Notebook on a minibinder for an AMP-binding enzyme C-terminal domain

The target is the AMP-binding enzyme C-terminal domain-containing protein from Rhodococcus, possibly a single domain of it.

Target sequence: MVGRPEDALLYKGYTVDPQELEQLLLSRRGILDAVVVGRSVLGVGEMPVAFVVADAAESVTAEELIAFVAAAVPPYKKVREVVFVDELPLSPRGTVLRSALRDRLNEAHPEQSTEK

Starting binder, a 70-residue minibinder: SLEAQVREMLRRVEDAYREAVRVLRETGDRARALRFLRRRYLEILRDFRGIAVINAGRLQYPKYAARLAQ

Modelled complex:
Amino acid sequence: MVGRPEDALLYKGYTVDPQELEQLLLSRRGILDAVVVGRSVLGVGEMPVAFVVADAAESVTAEELIAFVAAAVPPYKKVREVVFVDELPLSPRGTVLRSALRDRLNEAHPEQSTEK
Amino acid sequence: SLEAQVREMLRRVEDAYREAVRVLRETGDRARALRFLRRRYLEILRDFRGIAVINAGRLQYPKYAARLAQ
Repeated sequence: MVGRPEDALLYKGYTVDPQELEQLLLSRRGILDAVVVGRSVLGVGEMPVAFVVADAAESVTAEELIAFVAAAVPPYKKVREVVFVDELPLSPRGTVLRSALRDRLNEAHPEQSTEK
Repeated sequence: SLEAQVREMLRRVEDAYREAVRVLRETGDRARALRFLRRRYLEILRDFRGIAVINAGRLQYPKYAARLAQ
């Protein structure tokens, strides 16, 4: 089953399914949870950013995860930034609050935040 | 068989729910129980990924999460 249409990212004119990227990240040892949302970037659209909960016993880096995804998808689908978090924000019903993650990305000085 | 694998996957989700209920009873912390359930659900999807992608809509995670959340 593909991801929900409202979650899709528009990156440089391509539709990117965040669920595909999330499943790929979750297949890797040491990754406990992962959600991909878009950072709005003028002239580009929505840059894919992964919020990742990593197993504390594993030593995984953002560079390793970005390379791992890049090896498995076409260039336009790549995860461009990884943010490690202790836990994902959940609603009272147990769903991930994707809007809260998008707000975090856009609130933190969009132009400076998108250069990574 | 595919049917047997689907039944086992669904059984594992039901077991995860029961464990999450125990977490809620022991801690009194519904948010913690919901995070436990989500963690177990993601593990199940990983273990059964060959069939979980095709059958993701048949997994009853939203039902169990709603039940736990009340």

Every structure and every binding result below was computed by a model; none was measured.

Mutant 1 carried the change R35L, on helix 2 of the binder. It was predicted to diminish binding relative to the starting design, which was kept. Arg35 had packed against target Glu87 and Leu90, formed a salt bridge with Glu87 and hydrogen-bonded to the backbone of Leu88. With Leu35 the model could not place the binder with confidence. Leucine's side chain can neither pair with an acid nor hydrogen-bond, which probably cost it here.

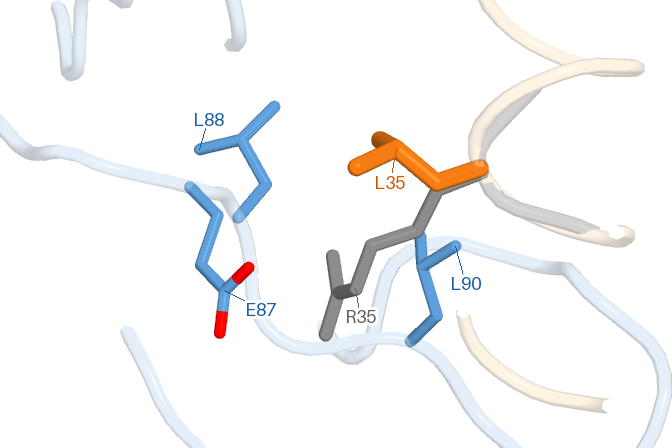
R35L laid onto the earlier design's pose, near target Glu87, Leu88 and Leu90; old side chain gray, new one orange, target residues blue. Here and below, any dashes link polar atoms that lie close in one sampled model; the text goes by what most predictions agree on, which may be fewer bonds.

Mutant 2 carried the change L59R, on helix 3. It underperformed the starting design in silico, and the change was dropped. Leu59 had no steady contact with the target, and with Arg59 the predicted pose was no longer trustworthy. Interface contacts therefore don't explain the loss. A charge in place of a greasy side chain may have disturbed the binder itself, but that is only an inference.

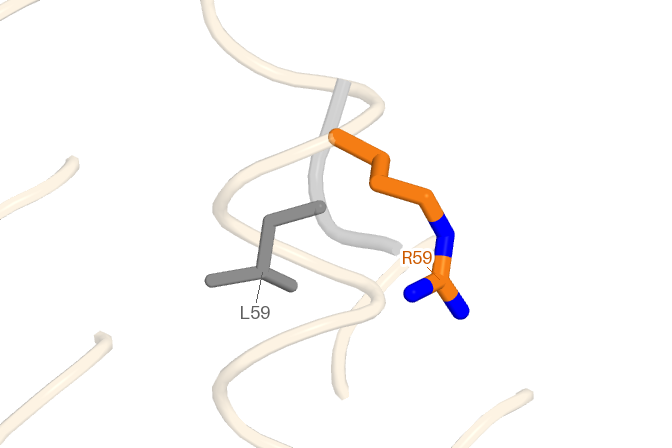
L59R laid onto the earlier design's pose, with no target residue close enough to be drawn.

Mutant 3 carried two changes, R35Q on helix 2 and A66M on helix 3. Together they were strongly favored by the calculation, and this became the best design so far. Gln35 kept the packing on target Glu87 and Leu90 and the hydrogen bond to the backbone of Leu88, giving up only the salt bridge. Ala66 had made no steady contact, whereas Met66 packed on target Pro92 and Arg93. Nearby, binder Leu34 now packed on Leu90, Arg38 hydrogen-bonded to the backbone of Gly94, and Tyr61 packed on Gly94. Gln35 is polar enough to keep its hydrogen bond and Met66 adds greasy surface, so both may have helped, but the pair was not separated.

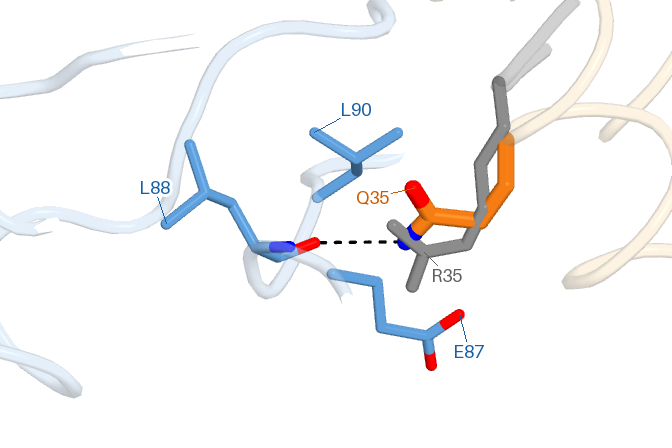
R35Q beside target Glu87, Leu88 and Leu90.

Mutant 4 carried the change R39K, on helix 2. It was predicted to be strongly deleterious, so Arg39 stayed. Arg39 had packed on target Leu32; with Lys39 no dependable pose emerged. The positive charge was the same in both, so charge alone was evidently not enough. Arginine's larger, flatter end group probably covers the leucine better.

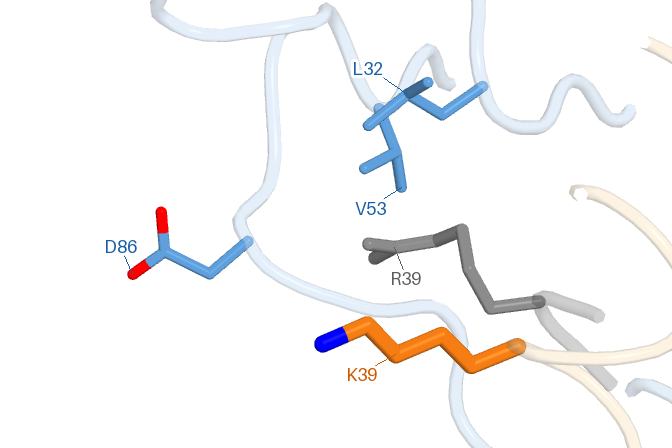
R39K beside target Leu32, Val53 and Asp86.

Mutant 5 carried two changes, Q35K on helix 2 and Y61F on helix 3. The pair was heavily disfavored by the calculation, and neither was carried forward. Gln35 had packed on target Glu87 and Leu90 and hydrogen-bonded to the backbone of Leu88, while Tyr61 had packed on Gly94 and hydrogen-bonded to its backbone. The model settled on no reliable pose for the mutant. Phenylalanine lacks the hydroxyl needed for tyrosine's hydrogen bond, but the share of the loss due to each change can't be told from this result.

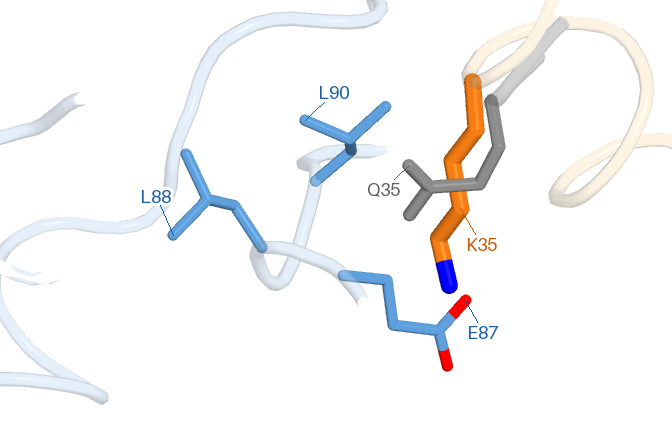
Q35K beside target Glu87, Leu88 and Leu90.

Mutant 6 carried the change L34I, on helix 2. It outperformed the best design so far in silico and took its place. Leu34 had packed on target Leu90. Ile34 made only light contact, spread over Leu90, Ser91, Pro92 and Gly94. The two side chains are equally greasy and nearly the same size, and the contacts, if anything weaker, don't explain the gain.

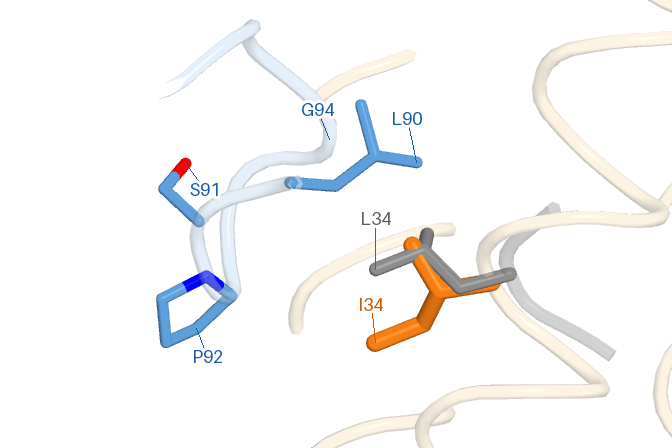
L34I beside target Leu90, Ser91, Pro92 and Gly94.

Mutant 7 carried two changes on helix 2, R32Q and R39N. It fell far below the best design so far in the predicted ranking, and both arginines were retained. Arg32 had no steady target contact, while Arg39 packed on target Leu32. The mutant had no confidently predicted pose. Asparagine is short and uncharged, so it probably could not replace Arg39's cover over Leu32, though the part played by R32Q remains unknown.

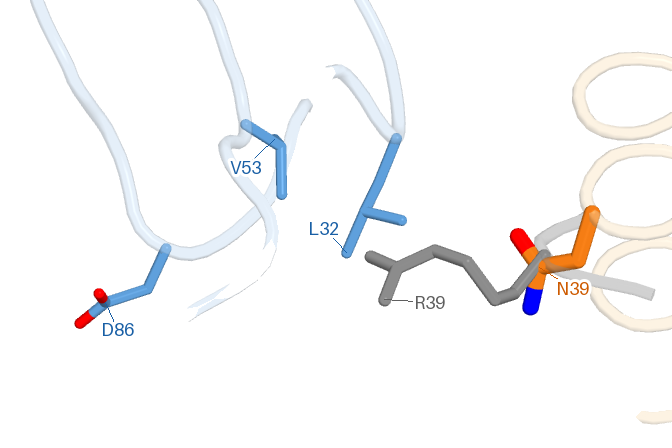
R39N beside target Leu32, Val53 and Asp86.

Mutant 8 carried the change R49Q, in a loop of the binder. It was predicted to be deleterious, and Arg49 was kept. Neither Arg49 nor Gln49 showed a steady contact with the target, so the contacts give no reason for the result. The change does remove a positive charge, which may matter at longer range.

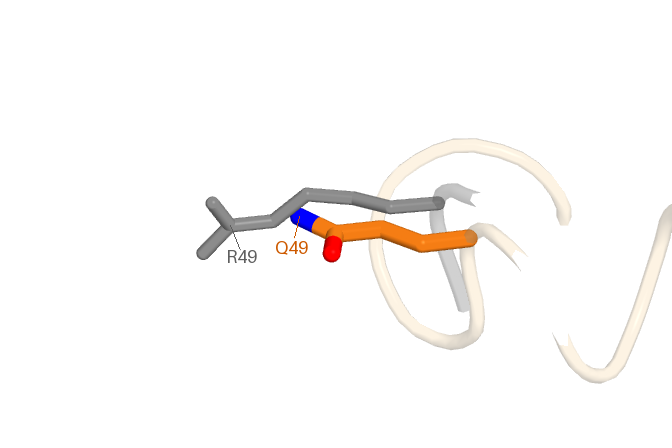
R49Q, with no target residue close enough to be drawn.

Mutant 9 carried the change L45R, on helix 2. It was predicted to be neutral, and the best design so far was left as it was. Leu45 had no steady target contact, while Arg45 gained a salt bridge with target Asp33 and a hydrogen bond to the backbone of Leu32. Binder Leu42 and Arg46 also began to pack on Leu32, and Arg46 formed a salt bridge with Asp55. In exchange, Arg38 lost its hydrogen bond to the backbone of Gly94, Arg39 its packing on Leu32, and Ala65 its packing on Arg93. The gains and losses may simply have offset each other.

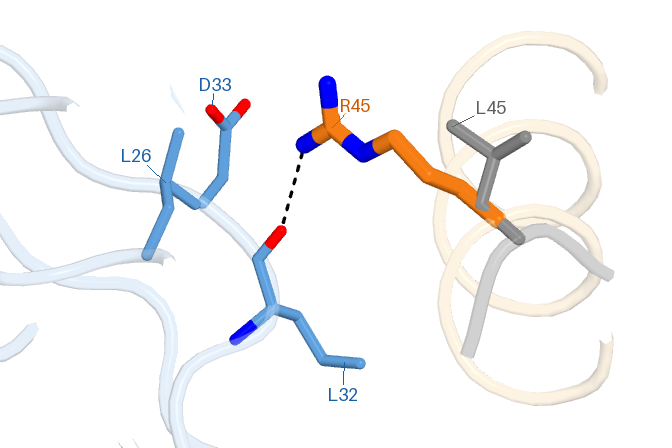
L45R beside target Leu26, Leu32 and Asp33, with the old binder laid onto the new pose.

Mutant 10 carried two changes, R46Y on helix 2 and A65Q on helix 3. The calculation disfavored the pair by a wide margin, and neither was kept. Arg46 had hydrogen-bonded to the backbone of target Ile31, and Ala65 had packed on target Arg93. No pose could be predicted with confidence for the mutant. Both new side chains differ greatly in size or shape from the old ones, but the test does not show which did the harm.

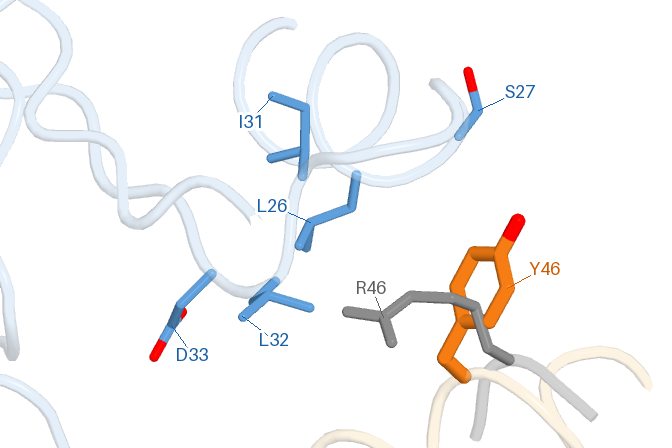
R46Y laid onto the earlier design's pose, near target Leu26, Ser27, Ile31, Leu32 and Asp33.

Mutant 11 carried the change A65M, on helix 3. It was predicted to diminish binding severely, so Ala65 remained. Ala65 had packed on target Arg93; Met65 packed on Gly94 instead. Around it, Arg38 lost its hydrogen bond to the backbone of Gly94, and Tyr61 lost both its hydrogen bond and its packing there. The bulkier methionine probably crowded out these neighbors.

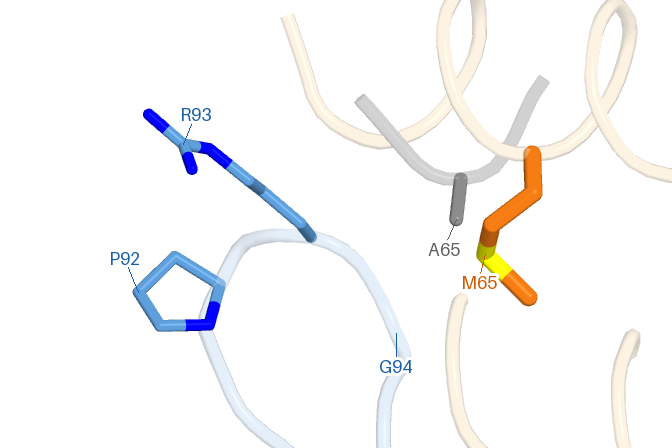
A65M beside target Pro92, Arg93 and Gly94.

Mutant 12 carried the change Y61F, on helix 3, this time alone. It underperformed the best design so far in silico, and Tyr61 was kept. Phe61 still packed on target Gly94 but lost the hydrogen bond to its backbone, while binder Ile34 began to pack on Pro92. The missing hydroxyl is the likely reason. Here the pose survived, so Y61F alone may not account for the collapse of mutant 5, although that design also had Leu34 rather than Ile34.

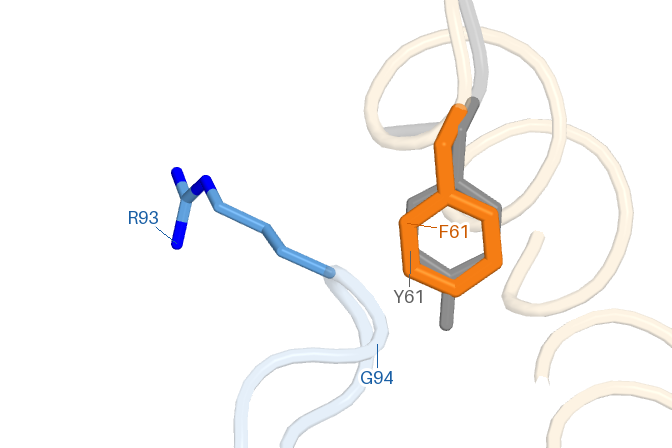
Y61F beside target Arg93 and Gly94.

Mutant 13 carried two changes, R32Y on helix 2 and A69M on helix 3. The pair was predicted to be strongly deleterious and was set aside. Arg32 had no steady target contact, and Ala69 had packed on target Pro92. With both changes the model found no pose it could trust. Methionine may be too large for the place alanine held, but R32Y could equally have contributed.

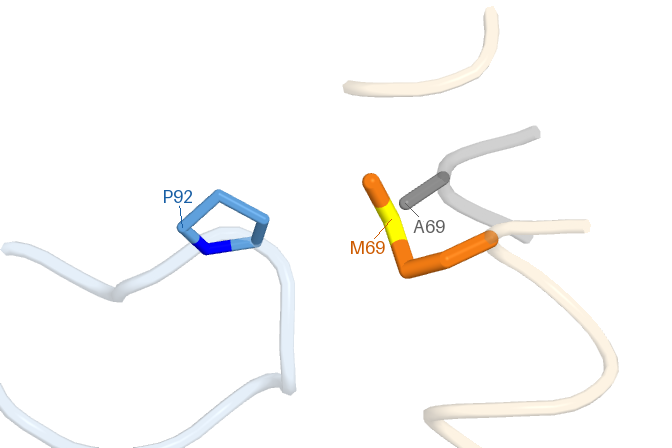
A69M beside target Pro92.

Mutant 14 carried the change A69Q, on helix 3. It ranked far below the best design so far in the calculation, and Ala69 stayed. Gln69 still packed on target Pro92, just as Ala69 had, so the listed contacts don't account for so large a loss. Glutamine is bigger and more polar than alanine, and either property may have been unwelcome beside the proline.

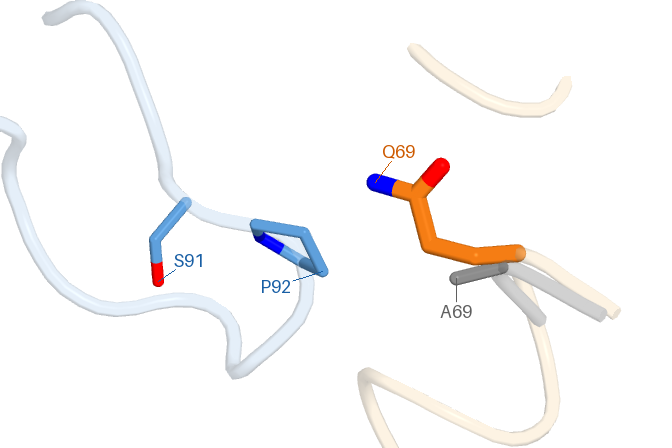
A69Q beside target Ser91 and Pro92.

Mutant 15 carried the change R38N, on helix 2. It was strongly disfavored by the calculation, and Arg38 was retained. Arg38 had formed a salt bridge with target Asp33, packed on Leu90 and hydrogen-bonded to the backbone of Gly94. With Asn38 the predicted pose was not reliable. Asparagine is much smaller, and probably could not span these contacts.

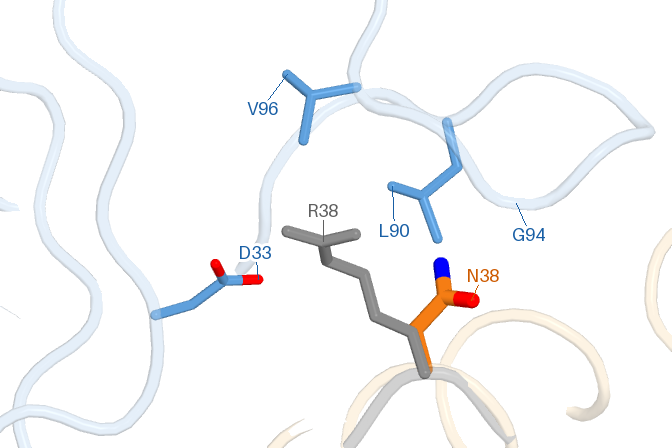
R38N laid onto the earlier design's pose, near target Asp33, Leu90, Gly94 and Val96.

Mutant 16 carried the change R38Y, on helix 2. It was predicted to boost binding and became the best design so far. Tyr38 exchanged the salt bridge with target Asp33 for a hydrogen bond, gave up the one to the Gly94 backbone, and packed on Glu87, Leu88 and Leu90. The pose shifted: binder Arg39 now packed on Glu87 and formed a salt bridge with it, and Leu42 packed on Val53. Gln35 lost its packing on Glu87 and Leu90 and its hydrogen bond to the Leu88 backbone. Tyrosine's large aromatic ring, with a hydroxyl that can still hydrogen-bond, probably suits this mixed greasy and acidic patch.

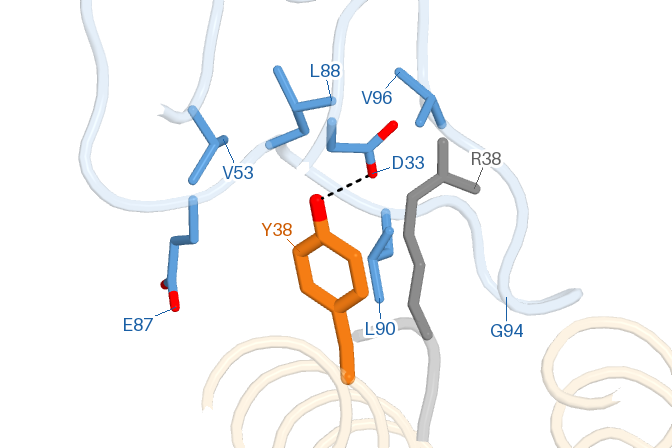
R38Y beside target Asp33, Val53, Glu87, Leu88, Leu90, Gly94 and Val96.

The overall best was mutant 16, which carried L34I, R35Q, R38Y and A66M and was predicted to bind far better than the starting design.

Final binder: SLEAQVREMLRRVEDAYREAVRVLRETGDRARAIQFLYRRYLEILRDFRGIAVINAGRLQYPKYAMRLAQ

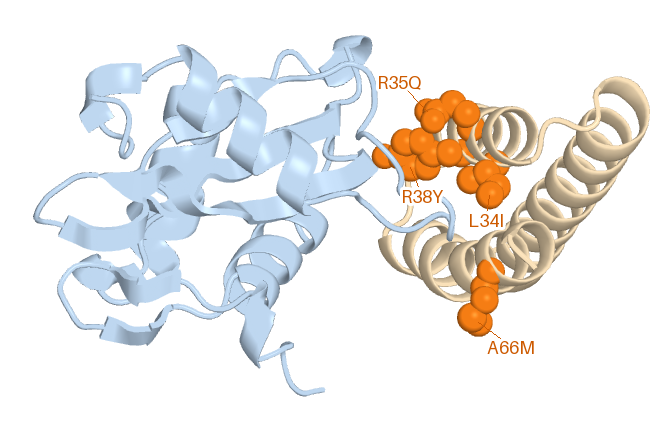
The whole final complex, target pale blue and binder pale orange, with the side chains that differ from the start as orange spheres.

What the predictions favor against this target is a helix 2 that joins greasy and polar contacts. Position 38 favors a large side chain that can also hydrogen-bond: Tyr was best, Arg workable and Asn poor. Position 39 favors Arg, which in the final model pairs with target Glu87; even Lys was costly. Position 35 favors Gln, which there hydrogen-bonds to Glu87. Leu was worse, and Lys failed in company with Y61F. Leu42 packs on Val53 and Glu87, and Leu45 on Leu32, though Arg at 45 was neutral in the earlier pose.

Positive charge is also favored at the edges. Arg46 packs on target Leu32, and Arg49 pairs with Glu58 despite sitting near the like-charged Arg29. Arg58, never varied, packs on Leu26 and hydrogen-bonds to the backbone of Leu26 and Ile31.

On helix 3, the predictions favor small Ala at 65 and 69: Met at 65 and Gln at 69 were each very costly alone. They also favor Tyr over Phe at 61. These three positions were tested before the pose shifted, so their lessons are less certain for the final one. Met66 arrived only together with Gln35, so its own value remains open.